# Fitting a nanobody to a helical face of a thiamine-binding domain protein

A helical surface that mixes small nonpolar residues with polar and charged ones poses a double problem. A binder must cover the nonpolar patches closely while offering partners to the polar groups it shields from water. Here the surface belongs to a thiamine-binding protein domain-containing protein from Pseudomonadota, and the binder is a 124-residue nanobody.

Target sequence: MSADLHLHELHMAHPSFSRSRRLRPAFLSLSLLACGAAWAQQAPSAVASPAPSRHMIAEIQVIPRPAGTSNDRYKHVDAAIAVIQGSGLKYEVHGLGTVIEGPPEKIWPLLQAVHQATLEAGAERNLSMIKVSSGAEPGGPRVDDLVRKFRK

Starting nanobody: EVQLVESGGGVVQPGGSLRLSCAASGFLFVIYRLYWYRQAAGIERELIASIGQAGKTKYVDSVKGRFTISRDNSENTMYLQMNSLRAEDTGLYYCAAENVTSDFSADSDDNDYWGQGTLVTVSS

All structures and outcomes here are computed predictions, untested by experiment. Numbering runs sequentially along each chain and follows no antibody scheme.

At the start, the nanobody's CDR1 loop lays L28, V30 and I31 across a target patch that includes V83, S87, P109 and L110. Binder R33 and the CDR2 loop gather around target E120, while CDR3 reaches target Q112 and Q116. Each variant is made from and compared with the current lead, initially this starting design.

## R33Y

What happens when tyrosine replaces this CDR1 arginine?

Result: Predicted affinity holds steady, and the lead keeps arginine. R33 forms a salt bridge with target E120, which tyrosine only grazes. As the pose shifts, binder K56 gains a backbone hydrogen bond to E120 and binder V100 loses its bond to target Q116. The gain may offset the losses.

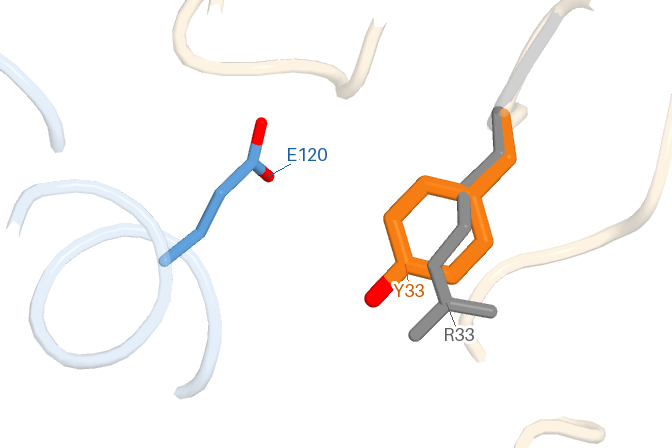
R33Y near target E120, with the old binder laid onto the new pose, the old side chain gray, the new one orange and target residues blue. These views use one predicted model apiece and draw its polar contacts as dashes; the description keeps to bonds found in a majority of the models.

## N99W

How does a large aromatic ring fare in place of this CDR3 asparagine?

Result: Predicted affinity falls sharply. N99 has no stable contact with the target, yet with tryptophan the nanobody cannot be placed reliably. Lost side-chain contacts cannot explain this, though the ring might disturb the loop's shape.

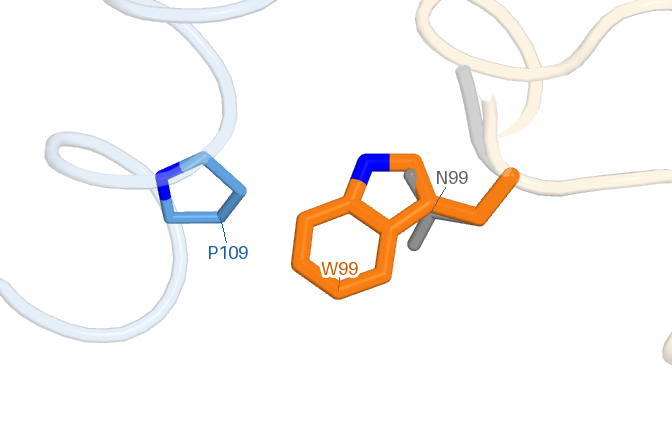
N99W laid onto the earlier pose, beside target P109.

## V30L + A54R

What follows from leucine in CDR1 together with arginine in CDR2?

Result: The pair is expected to hurt greatly. In the lead, V30 rests against target V83, G86 and S87, while A54 touches target E120 and hydrogen bonds to it through the backbone. The variant has no dependable pose. Either larger side chain could crowd the interface, but their effects cannot be separated.

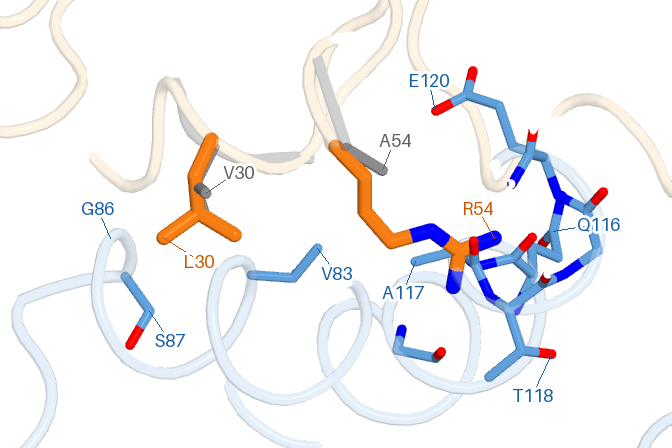
V30L + A54R laid onto the earlier pose, with target residues including V83, G86, S87, A117 and E120.

## V30W

What does tryptophan do at CDR1 position 30, with no other mutation?

Result: Predicted affinity falls steeply, and no clear binding arrangement emerges. Valine sits against target G86 and its neighbours V83 and S87. Glycine has no side chain, so the binder can approach the helix closely here, probably leaving too little room for tryptophan.

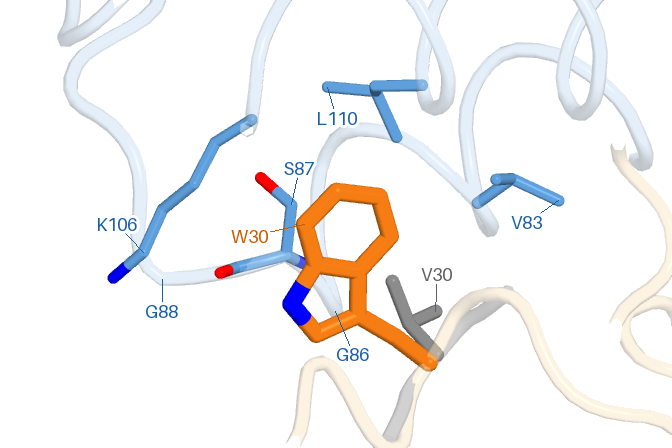
V30W laid onto the earlier pose, near target V83, G86, S87 and L110.

## V100L

Does one extra carbon matter at this CDR3 position?

Result: The mutation is expected to hurt badly. V100 lies against target A113 and makes a backbone hydrogen bond to target Q116, whereas leucine leaves the pose uncertain. Leucine reaches farther and branches later than valine, which may prevent the backbone from approaching as closely.

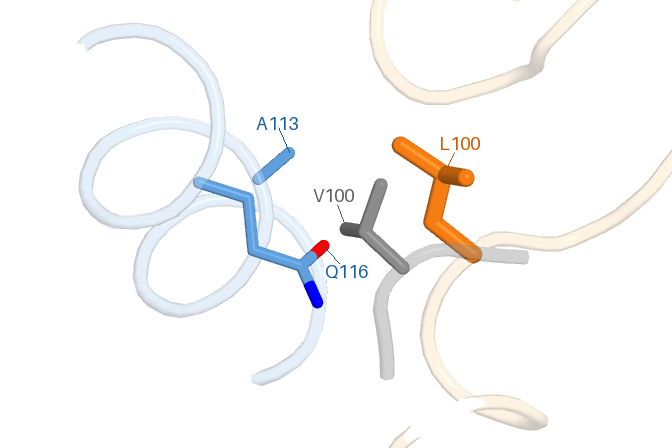
V100L beside target A113 and Q116.

## A106Q

What if this CDR3 alanine becomes a longer, polar glutamine?

Result: Predicted affinity is about the same, so alanine stays. The pose shifts, but neither residue holds a lasting contact with the target, consistent with a position outside the interface.

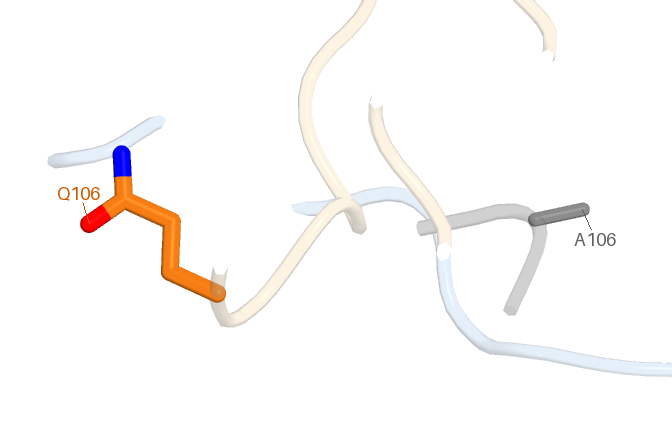
A106Q with the old binder laid onto the new pose and no target residue close enough to draw.

## S108P + D109E

How does CDR3 respond to a rigid proline and a longer acidic side chain?

Result: Predicted affinity is essentially unchanged, and neither mutation is kept. Binder D109 only brushes target M12, and glutamate makes no regular contact in the shifted pose. Neither serine nor proline at 108 engages the target, so there seems to be little at stake.

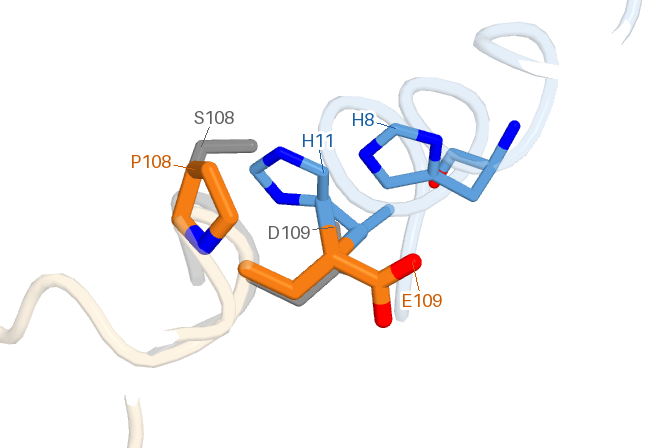
S108P + D109E near target H8 and H11, with the old binder laid onto the new pose.

## A54F

What comes of adding a phenyl ring to this CDR2 alanine?

Result: Predicted affinity falls a long way. A54 sits against target E120 and gives it a backbone hydrogen bond, but the phenylalanine variant has no trustworthy pose. That bond requires the loop to lie close to the helix, which a methyl group allows and a bulky ring probably does not.

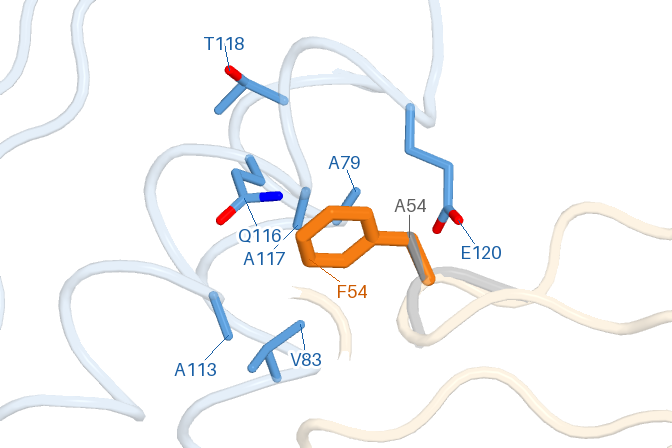
A54F laid onto the earlier pose, with target residues including A79, V83, A117 and E120.

## N99Q

What happens if CDR3 position 99 keeps its amide but grows by one carbon?

Result: Predicted affinity rises, and this variant becomes the current lead. Where asparagine has no stable contact, glutamine lightly touches target R19, R22 and P109. The nanobody also adopts a different pose, so the benefit may come from the overall rearrangement more than from these faint contacts.

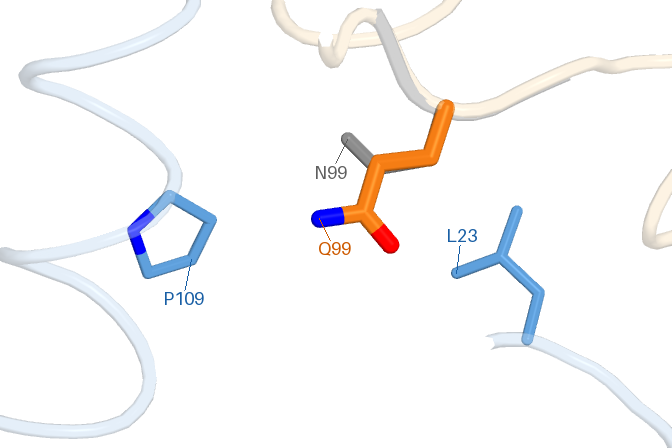
N99Q near target L23 and P109, with the old binder laid onto the new pose.

## D110Q

What is the effect of trading this CDR3 aspartate for a neutral amide?

Result: Predicted affinity hardly moves, and the lead retains aspartate. Binder D110 only skims target R19, and glutamine makes no consistent contact once the pose adjusts. Although the charges are opposite, so marginal a pairing appears to contribute little.

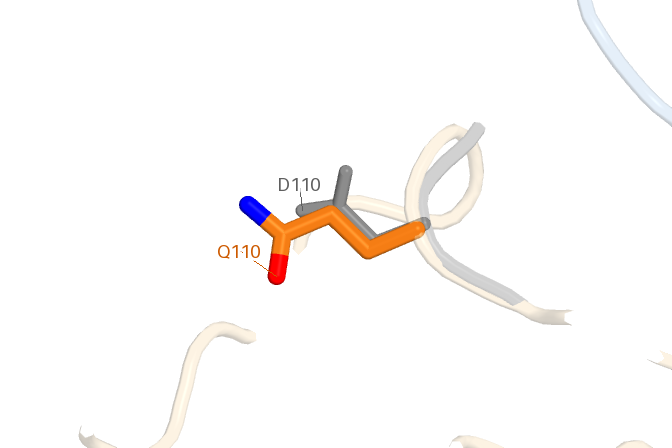
D110Q with the old binder laid onto the new pose and no target residue within drawing range.

## E98F

What if a CDR3 glutamate gives way to phenylalanine?

Result: The mutation is expected to hurt severely. In the current lead, E98 presses against target R19 and forms a salt bridge with it. Phenylalanine cannot supply the negative charge, and the nanobody's placement becomes doubtful. The lost bridge is a plausible cause, though the ring's bulk may also matter.

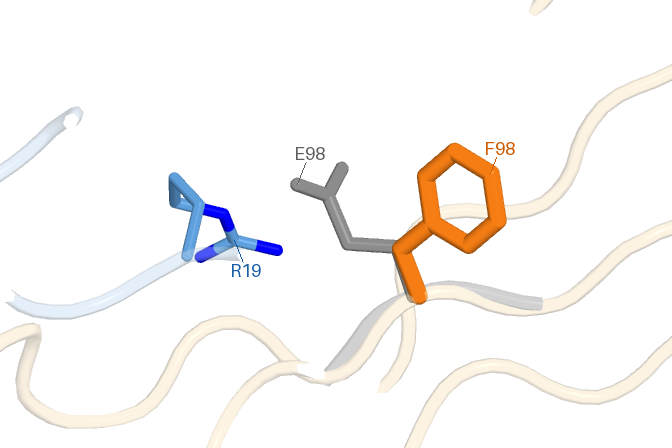
E98F laid onto the earlier pose, beside target R19.

## V30I + I31L

How do two conservative swaps in CDR1 fare together?

Result: Predicted affinity falls heavily. Binder V30 covers target V83, G86 and S87, and binder I31 covers target P109, L110 and A113, but the variant yields no reliable pose. Both new residues are still nonpolar, which suggests that shape matters on this patch. Neither mutation can be blamed individually.

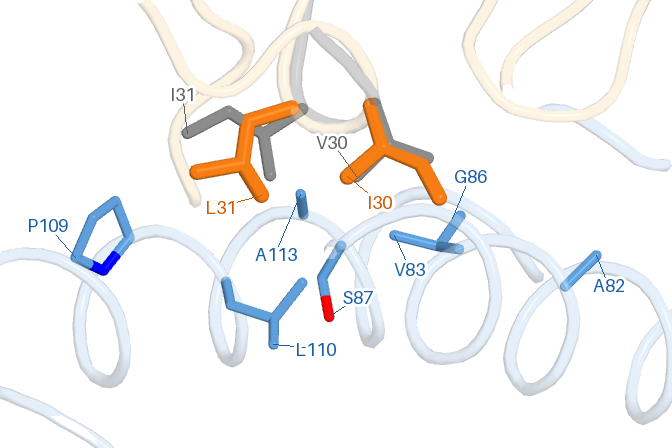
V30I + I31L laid onto the earlier pose, with target residues including V83, G86, S87, P109, L110 and A113.

## Q99H

What does histidine do in place of the glutamine at CDR3 position 99?

Result: It is expected to hurt greatly. Glutamine's light contacts with target R19, R22 and P109 give way to an unresolved pose, and they seem too slight to explain so large a loss. Histidine and tryptophan both fare poorly here, so the loop may accommodate a flexible amide more easily than a rigid ring.

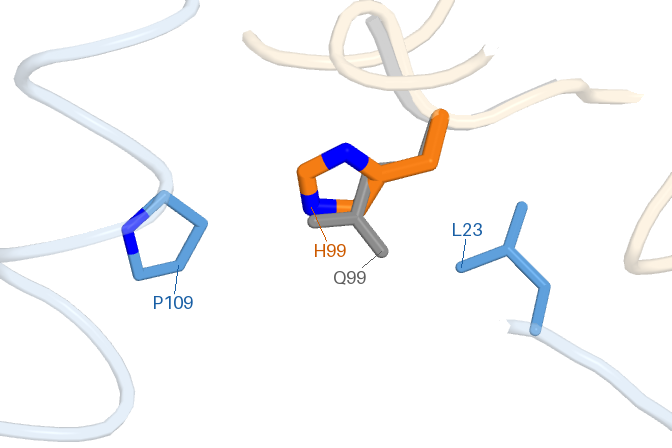
Q99H laid onto the earlier pose, near target L23 and P109.

## I31A

What happens when this CDR1 isoleucine is cut back to alanine?

Result: Predicted affinity rises, and I31A joins N99Q in the current lead. Isoleucine touches target P109, L110 and A113, while alanine reaches only P109. As the nanobody resettles, binder L28 takes up contact with target L110, and binder A54 regains its packing and backbone hydrogen bond with target E120. Binder R33 loses its salt bridge to E120. The smaller side chain may let the surrounding loops seat better, outweighing the contacts given up.

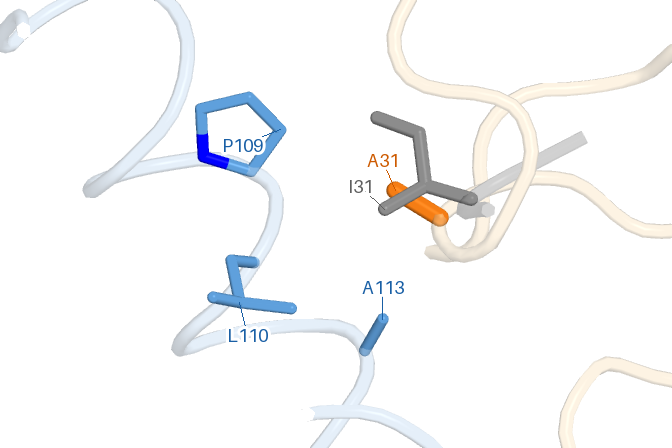
I31A beside target P109, L110 and A113.

## L28R + V100L

What follows from arginine in CDR1 combined with leucine in CDR3?

Result: Predicted affinity falls far below the lead's. Binder L28 lies on target S87, K106 and L110, and binder V100 on target A113 and Q116, while the variant cannot be positioned with confidence. Arginine would bring a positive charge near target K106, which could be unfavorable. However, V100L alone is expected to hurt the starting design badly, so the part played by L28R is unknown.

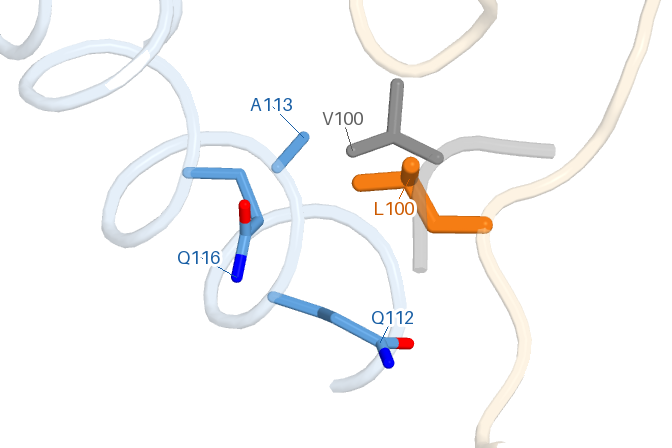
V100L from this pair, laid onto the earlier pose near target Q112, A113 and Q116.

## R33Y + Q53V

How does tyrosine in CDR1 fare alongside valine in CDR2?

Result: The pair is expected to help, and both mutations enter the lead. By now binder R33 only grazes target E120, and tyrosine brushes target Q116 and E120. Valine at 53 gives up glutamine's hydrogen bond to the backbone of target A113, but keeps the packing on target V83 and A117 and the backbone hydrogen bond to E120. In the shifted pose, binder S102 gains a backbone hydrogen bond to target Q116, while binder T101 stops packing against target Q112.

A compact nonpolar side chain plausibly suits the V83 and A117 patch. Still, R33Y is tested alone only in the starting design and Q53V is never tested alone, so the credit belongs to the pair.

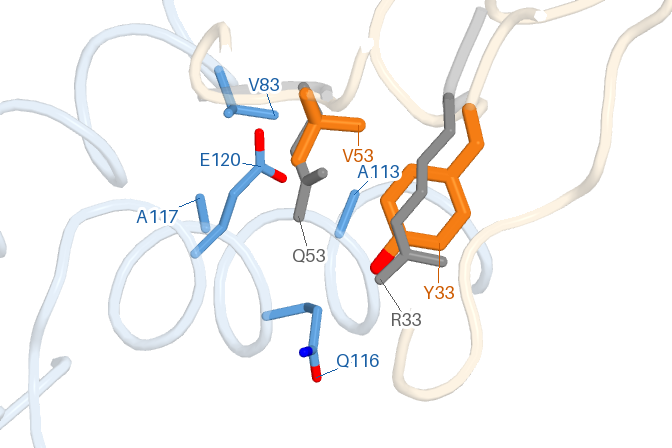
R33Y + Q53V with target V83, A113, Q116, A117 and E120.

## The resulting design and what the target favors

The best design overall carries I31A + R33Y + Q53V + N99Q. Its predicted affinity is far above that of the start, and its interface is modelled with confidence.

Final nanobody: EVQLVESGGGVVQPGGSLRLSCAASGFLFVAYYLYWYRQAAGIERELIASIGVAGKTKYVDSVKGRFTISRDNSENTMYLQMNSLRAEDTGLYYCAAEQVTSDFSADSDDNDYWGQGTLVTVSS

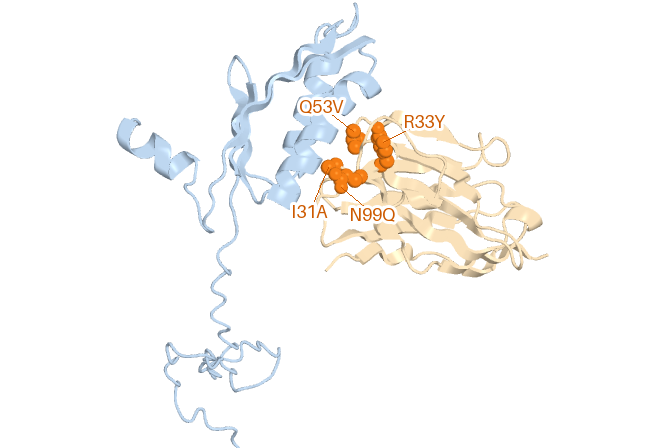
The whole final complex, with the target pale blue, the binder pale orange and the side chains that differ from the start as orange spheres.

The predictions favor compact nonpolar side chains against this helical face. In CDR1, binder L28 covers target S87, K106 and L110, binder V30 fits against target V83, G86 and S87, and a small alanine at 31 meets target P109. In CDR2, binder V53, introduced together with Y33, lies on target V83 and A117, with the small A54 beside it. In CDR3, binder V100 rests on target Q112, A113 and Q116, and glutamine is the preferred residue among those tried at 99.

The target's polar groups are met mainly through backbone hydrogen bonds, from binder residues 53 to 56 to target E120 and from binder S102 to target Q116. A salt bridge from position 33 appears dispensable, and the mutations tried at binder positions 106 and 108 to 110 make little predicted difference.

The predictions argue against aromatic rings at binder positions 30, 54 and 99, against replacing E98 with phenylalanine, and against leucine at 100. Even the mild pair V30I + I31L is strongly disfavored. Added bulk at the contact positions is best avoided, probably because the loops need to lie close enough for their backbones to reach the target.